The YolD-like protein poses a problem of mixed chemistry: its site sets greasy side chains beside acidic and basic ones, along helices and a strand whose backbone offers hydrogen bonds. A binder has to cover the nonpolar patches while finding partners for the polar groups between them.

The target sequence is: MARNQRLVTDLDFQEAVEKQAAVRVFKDDHMVDSNAVVLRYSEKTVVVQTRVSDLTYYDRETCEFFEMKK

The starting antibody Fv is: VH: QVQLQQSGPRLVRPSQTLSLTCAISGDSVTNSLYSWSWIRQSPSRGLEWLGRTYFRPSWKDDYAVSVKSRITVNPDTSRNQFTLQLNSVTPEDTALYYCARLNAYNIDPEYYQSYWGQGTLVTVSS VL: QSALTQPASVSGSPGQSITISCTGTSSVNIGIYGASWYQQHPDKAPKVLLYESNMRLSGVSSRFSGSKSGNTASLTISGLQAEDQADYHCSSYTPSRQLVFGGGTKLTVL

Predicted structure:
């Protein structure tokens, strides 16, 4: 199973916000989102834009985030 | 305990370059968790963000569209400070100028506190 | 042209509640980027009260609360006190990550 670069550290998420990175989000080894754009983050939460007017808040501890290649 | 101390001239002539310095204590200008901004305030325009610099193993800048052709924000790691240069000023650049350490999109409460300099009232006049 | 629209002034009596609105123009989407609220007393730099539309910074009284609906953020101050008399600024980000402020609202406590 090939996954792109995993976002783990605060710096990883900071860079993702700055470059408006799209990510795939996994929970319990199931992909729950794709092409979600990272907007901001905290120790416990990653906030993504999933549609033009939609936000989703993902739990950083229970979810995995993988940067999508263009 | 983070403190920002501003310095620079209070009077600048039209067409000259406005230069201001912000010295940092209690943190490092290379702290990757924050950005280092200049913001100005005038009665007619209120608060106006001008730009920022920040470290992401290399230095990066973002500038407000309204000034991006005239502005530079430079870090100085050896003196732990950052500067504003605004070229070709006019009387419309007369304002109270602030430097600020702002959050770079980390929404944890401990990272969202902003720290501002004391402000420098700059008059652009002949 | 302000990217965020605030009323120029609001007033209230001690003990009352007031609400200050902040509405984004077409270039600013508060629903996506959230809003922050700053309090500024005379001759002082602004300080953050709220961020992420409704999150209070540590040490900010629970009398200050925030909400958003569509492209409008609101700051509500309950139990108005004399020291609440100040300017209040909202801010948000554009999609290109420009920090933008509203025009500011002068709150007078009568």
């Amino acid at each position: 199973m090939a996954r792109n670069q995993r976002l783990v550290t605060d710096l990883d998420f900071q860079e993702a916000v700055e470059k408006q990175a799209a990510v795939r989000v996994f929970k319990d080894d199931h992909m729950v989102d794709s092409n979600a754009v990272v907007l901001r983050y905290s120790e416990k939460t990653v906030v993504v834009q999933t549609r033009v007017s939609d936000l989703t808040y993902y739990d950083r501890e229970t979810c995995e985030f993988f940067e999508m290649k263009k | 305990q983070v403190q920002l101390q501003q310095s620079g001239p209070r009077l600048v002539r039209p067409s000259q370059t406005l230069s201001l310095t912000c010295a940092i204590s209690g943190d490092s200008v290379t702290n990757s968790l924050y950005s280092w901004s200049w913001i100005r305030q005038s009665p007619s325009r209120g608060l106006e963000w001008l730009g920022r610099t920040y470290f992401r193993p290399s230095w990066k800048d973002d500038y407000a569209v309204s000034v991006k052709s005239r502005i530079t924000v430079n870090p100085d790691t050896s003196r732990n400070q950052f500067t504003l240069q605004l070229n070709s000023v006019t009387p419309e650049d007369t304002a109270l100028y602030y430097c600020a350490r702002l959050n770079a999109y980390n929404i944890d409460p401990e990272y969202y506190q902003s720290y501002w300099g004391q402000g420098t009232l700059v008059t652009v006049s002949s | 042209q302000s990217a965020l629209t605030q009323p120029a002034s609001v007033s209230g009596s001690p003990g009352q509640s007031i609400t200050i609105s902040c509405t984004g123009t077409s270039s600013v989407n508060i629903g996506i980027y959230g809003a922050s609220w700053y309090q500024q007393h005379p001759d002082k730099a602004p300080k953050v009260l709220l961020y992420e539309s409704n999150m209070r910074l540590s040490g900010v009284s629970s009398r200050f609360s925030g909400s958003k609906s569509g492209n409008t953020a609101s700051l509500t101050i309950s139990g108005l006190q004399a020291e609440d008399q100040a300017d209040y600024h909202c801010s948000s980000y554009t999609p290109s990550r420009q920090l933008v402020f509203g025009g500011g609202t002068k709150l007078t406590v009568l």

All structures and binding outcomes here come from computation, not measurement. HC and LC mark the binder's heavy and light chains, each numbered sequentially rather than by an antibody scheme. Each mutant is built from the running best and compared with it.

LC Asn29 grazes target Val52. Does predicted binding go up, go down or stay flat with LC Asn29→Asp? Sharply down, and no reliable pose emerges. A charge may be costly beside valine, but so slight a contact hardly explains the loss.

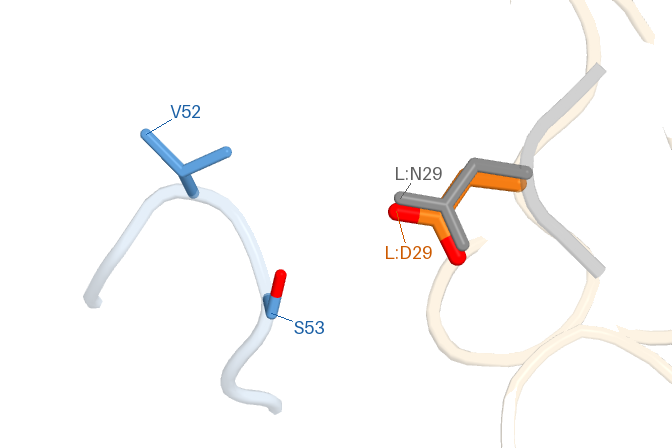
LC Asn29→Asp is overlaid on the earlier pose near target Val52 and Ser53, with the old side chain gray, the new one orange and the target blue. Here and below, any dashes link polar atoms that lie close in one sampled model; only those that persist from model to model count as bonds in the text.

LC Glu52 forms a salt bridge with target Arg40 and a hydrogen bond with target Tyr57. How would LC Glu52→Lys change engagement? It weakens predicted engagement and leaves the pose uncertain. The likely cause is that an attractive charge pair becomes a repulsive one.

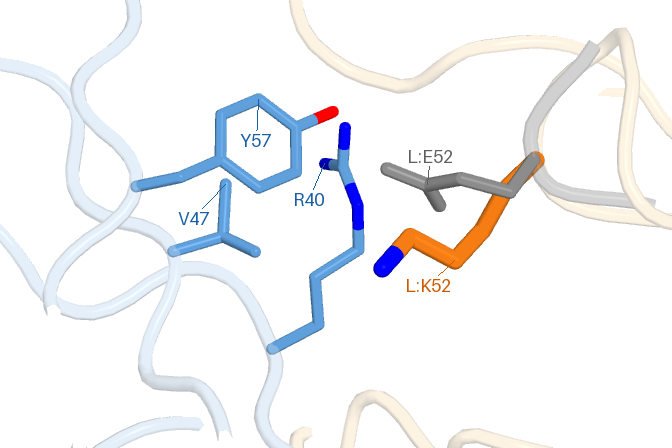
LC Glu52→Lys is overlaid on the earlier pose near target Arg40, Val47 and Tyr57.

LC Gly34 just reaches target Arg40. What is the verdict on LC Gly34→Ala? Beneficial, by prediction, and it becomes the running best. The contact stays marginal and does not explain the gain, though alanine may steady the loop by restricting its backbone.

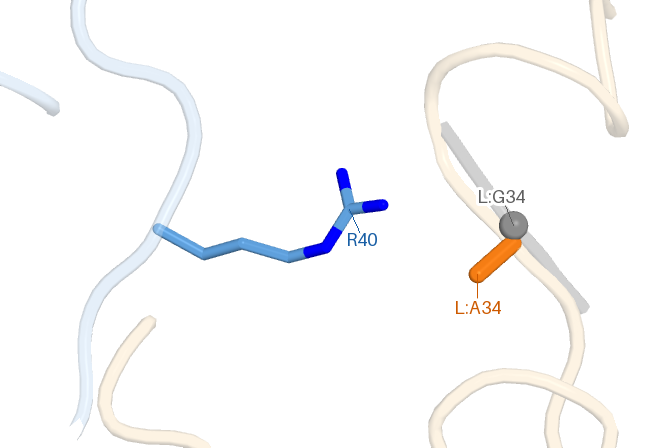
LC Gly34→Ala is shown beside target Arg40.

What is the binding consequence of LC Asn29→Lys, at the light contact with target Val52? Predicted binding is reduced, with no dependable pose. Since both charges do worse here, the neutral asparagine may help shape the loop.

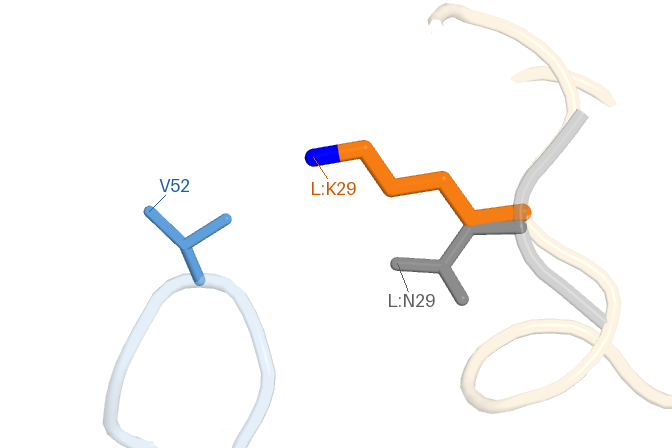
LC Asn29→Lys is shown beside target Val52.

Is LC Glu52→Tyr, which replaces the partner of target Arg40 and Tyr57, worth synthesizing for tighter binding? No, it is predicted to bind far worse, and its placement is unclear. Neither tyrosine nor lysine can keep the salt bridge, which suggests that the negative charge matters.

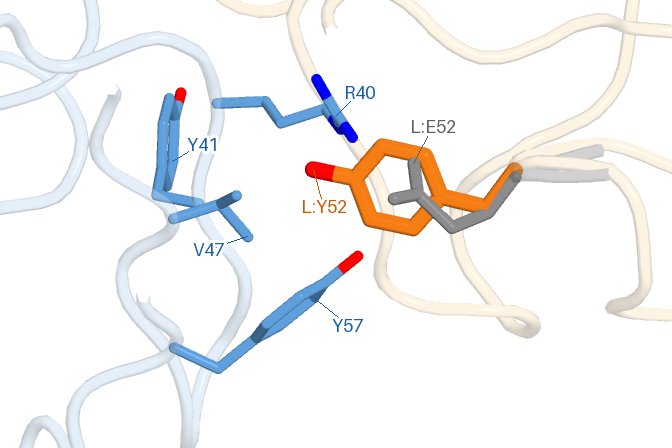
LC Glu52→Tyr is overlaid on the earlier pose near target Arg40, Tyr41 and Tyr57.

The HC Ser32 backbone hydrogen-bonds to target Gln14, HC Tyr54 rests against target Glu18, and LC Ala34 skims target Arg40. Is binding up, down or flat with HC Ser32→Met, HC Tyr54→His and LC Ala34→Asp together? Far down in the prediction, without a trustworthy pose. The loss cannot be assigned to any one mutation.

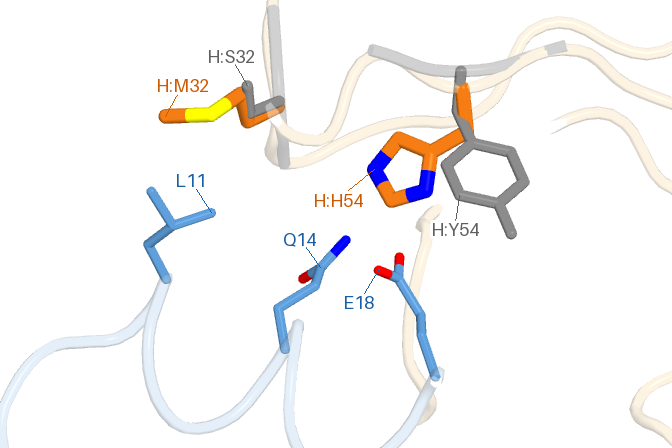
HC Ser32→Met and HC Tyr54→His are overlaid on the earlier pose near target Leu11, Gln14 and Glu18.

HC Asn106, in the third heavy-chain loop, lies against target Tyr41. What does HC Asn106→Met do to engagement? It weakens modelled engagement, even though methionine keeps that contact and reaches target Asp10 and Ser42. Perhaps a long nonpolar chain suits these polar neighbours poorly, so touching more of the target brings no benefit.

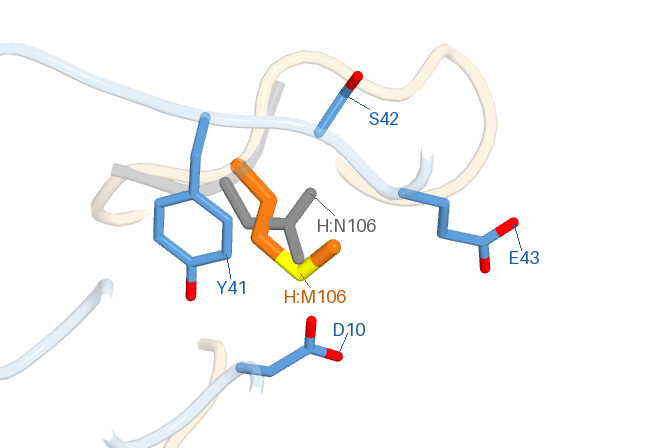
HC Asn106→Met is shown with target Asp10, Tyr41 and Ser42.

HC Tyr54 leans on target Glu18, in a helix. What is the verdict on HC Tyr54→Lys? About neutral, as computed, so it is not carried forward. The new lysine and HC Lys60 both gain salt bridges to target Glu18, and HC Tyr105 gains a hydrogen bond to it. The cost of drawing charges out of water may cancel these gains.

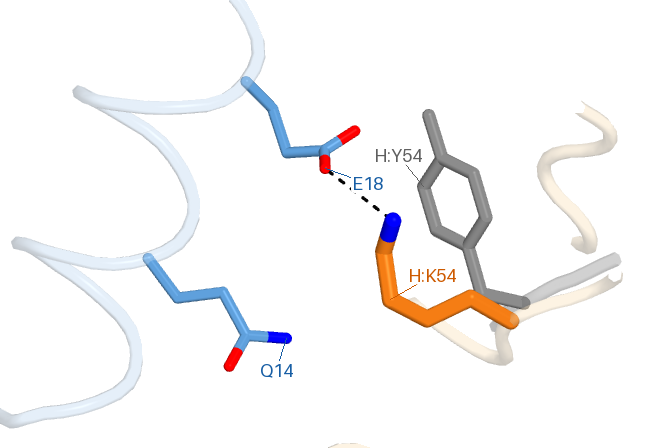
HC Tyr54→Lys is shown with target Gln14 and Glu18.

HC Asp108 contacts target Ser42 and Glu43, hydrogen-bonding to the glutamate's backbone despite their like charges. What follows for binding from HC Asp108→Lys? Predicted binding is greatly reduced, and the pose is unresolved. The short aspartate's ability to accept a backbone hydrogen bond probably matters more than the nearby repulsion.

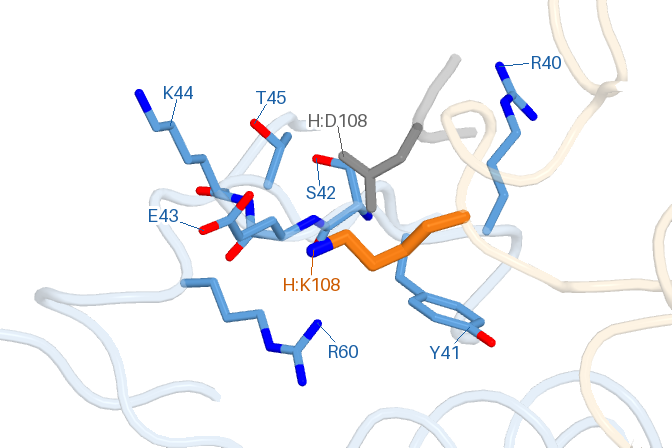
HC Asp108→Lys is overlaid on the earlier pose near target Ser42, Glu43 and Lys44.

HC Ile107 sits against target Arg40 and Ser42 and pairs backbone to backbone with target Tyr41. Is HC Ile107→Asp worth making for tighter binding? No, it is expected to bind far worse, and it finds no convincing pose. Even beside arginine, this position seems to need nonpolar bulk, perhaps to shelter the backbone hydrogen bond.

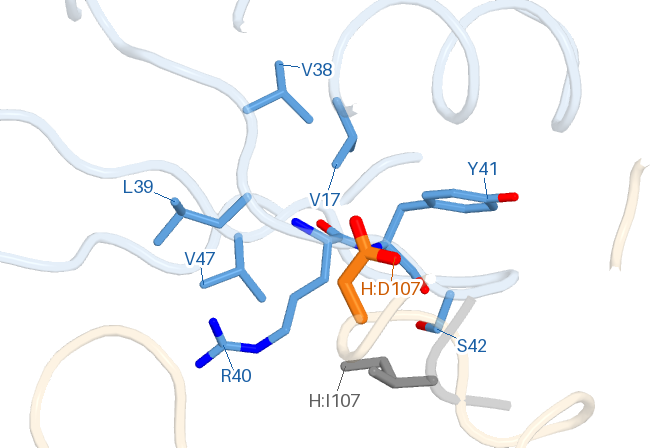
HC Ile107→Asp is overlaid on the earlier pose near target Arg40, Tyr41 and Ser42.

HC Tyr105 covers target Gln14, Val17, Glu18 and Tyr41, and its backbone bonds to that of target Tyr41. Does HC Tyr105→Arg send binding up, send it down or leave it flat? Steeply down, by prediction, with no secure placement. A flexible, charged chain probably cannot replace a broad ring lying between helix and strand.

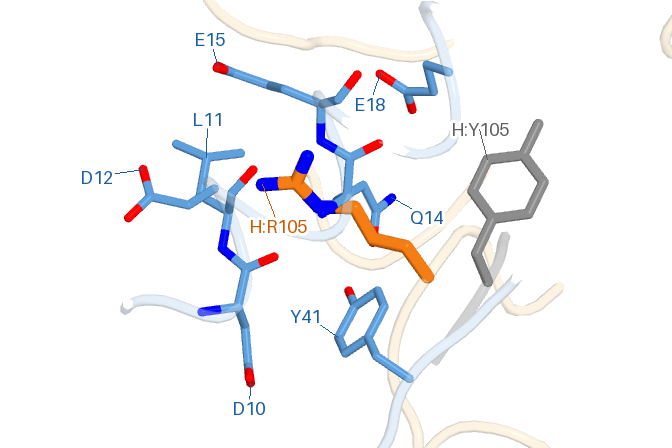
HC Tyr105→Arg is overlaid on the earlier pose near target Gln14, Glu18 and Tyr41.

In the running best, LC Arg97 only brushes target Val17, Val38 and Leu39. How would LC Arg97→Phe alter engagement? It strengthens predicted engagement and is carried forward. The ring settles against target Val17, and likely suits this nonpolar patch better than a charge does.

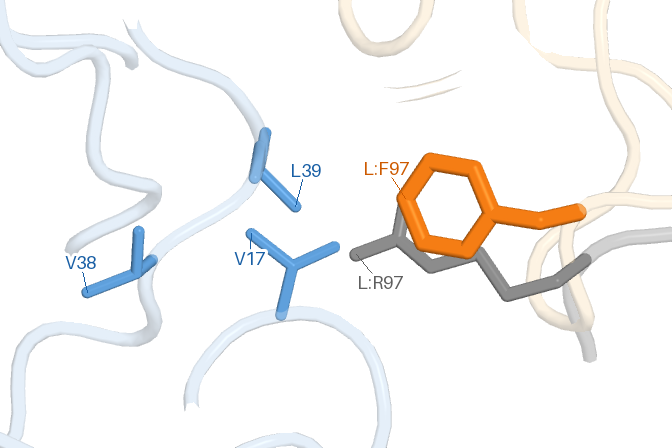
LC Arg97→Phe is shown with target Val17, Val38 and Leu39.

HC Tyr111 and LC Met55 make no lasting target contact, while LC Phe97 rests on target Val17. What is the verdict on HC Tyr111→Lys, LC Met55→Leu and LC Phe97→Tyr together? Beneficial in the prediction, and all three join the running best. LC Tyr97 keeps the valine contact and adds a hydrogen bond to the backbone of target Leu39. HC Lys111 grazes target Asp10, and LC Leu55 has no steady contact. The new bond is a plausible contributor, but no mutant isolates it.

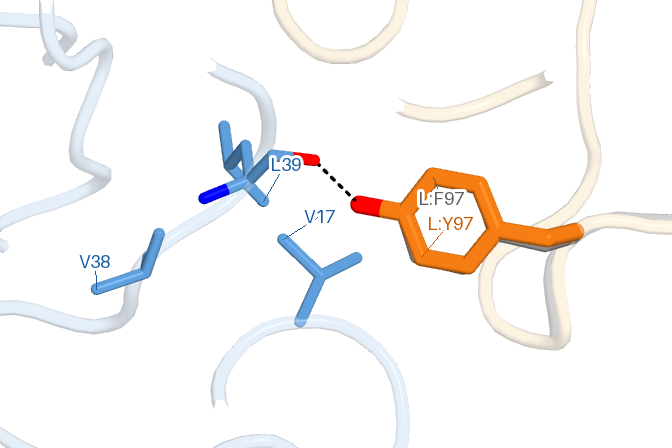
LC Phe97→Tyr is shown with target Val17, Val38 and Leu39.

LC Ile32 nestles among target Leu39, Gln49, Ser53 and Leu55, with its backbone bonded to target Arg40. What does LC Ile32→Arg mean for binding? Computed binding is reduced. Arginine gains a hydrogen bond to target Gln49 but gives up target Ser53 and Leu55, while LC Tyr33 loses its packing against target Leu39. The lost packing apparently outweighs the new bond.

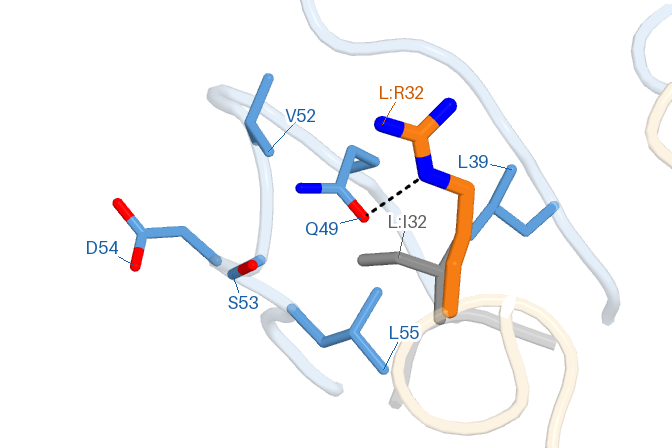
LC Ile32→Arg is shown with target Leu39, Gln49, Ser53 and Leu55.

Is HC Ile107→Leu, where isoleucine meets target Arg40, Ser42 and the Tyr41 backbone, worth synthesizing for tighter binding? Probably not: predicted binding is about unchanged, and isoleucine stays. Leucine keeps the backbone bond and contacts target Arg40 and Tyr41, while LC Ile32 loses its packing against target Leu39. Either branched nonpolar side chain seems to supply what aspartate cannot.

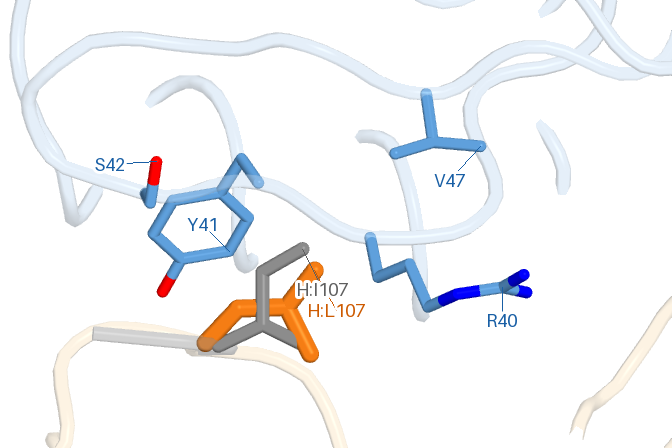
HC Ile107→Leu is shown with target Arg40, Tyr41 and Ser42.

HC Tyr105 spans target Gln14, Val17, Glu18 and Tyr41, HC Asn106 touches target Tyr41, and LC Tyr33 covers target Leu39. Is binding up, down or flat with HC Tyr105→Gln, HC Asn106→Ser and LC Tyr33→Ala? Down, as modelled. HC Gln105 keeps the backbone pairing but lies against only target Gln14 and Val17, and LC Ala33 merely brushes target Arg40. HC Ser106 bonds to the target Tyr41 backbone, and HC Asn103 replaces HC Ser32 in bonding to target Gln14. Losing two rings may outweigh the new bonds, although the mutations cannot be judged separately.

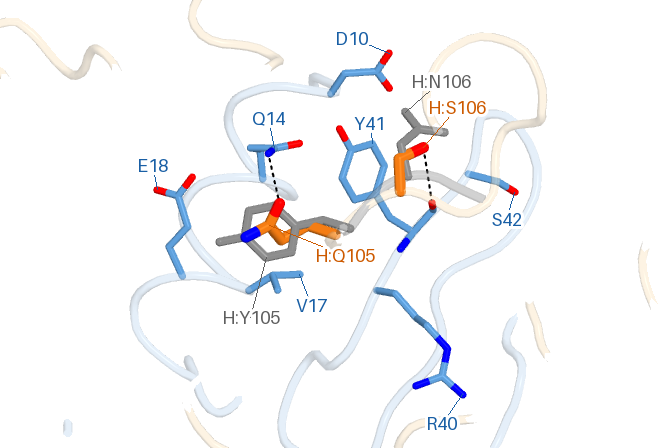
HC Tyr105→Gln and HC Asn106→Ser are shown with target Gln14, Val17, Glu18 and Tyr41.

The best design overall carries LC Gly34→Ala, LC Met55→Leu, LC Arg97→Tyr and HC Tyr111→Lys. It is predicted to bind far better than the start, with a confidently modelled interface.

Its sequence is: VH: QVQLQQSGPRLVRPSQTLSLTCAISGDSVTNSLYSWSWIRQSPSRGLEWLGRTYFRPSWKDDYAVSVKSRITVNPDTSRNQFTLQLNSVTPEDTALYYCARLNAYNIDPEKYQSYWGQGTLVTVSS VL: QSALTQPASVSGSPGQSITISCTGTSSVNIGIYAASWYQQHPDKAPKVLLYESNLRLSGVSSRFSGSKSGNTASLTISGLQAEDQADYHCSSYTPSYQLVFGGGTKLTVL

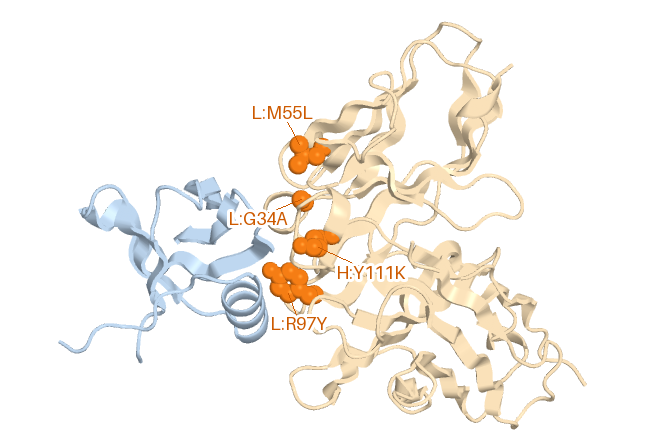
The final complex shows the target in pale blue, the binder in pale orange and the side chains that differ from the start as orange spheres.

For this target, the predictions favor backbone pairing with target Tyr41, supported by an aromatic ring at HC 105 and a branched nonpolar side chain at HC 107. They favor acids at LC 52, facing target Arg40, and at HC 108, facing the target Glu43 backbone. Around target Val17 and Leu39, they prefer isoleucine at LC 32 and a ring at LC 97, with alanine nearby at LC 34. They disfavor charges at LC 29, methionine for asparagine at HC 106, and trading the packing side chains at HC 105, HC 107 or LC 32 for charged ones, even where an opposite charge lies close by.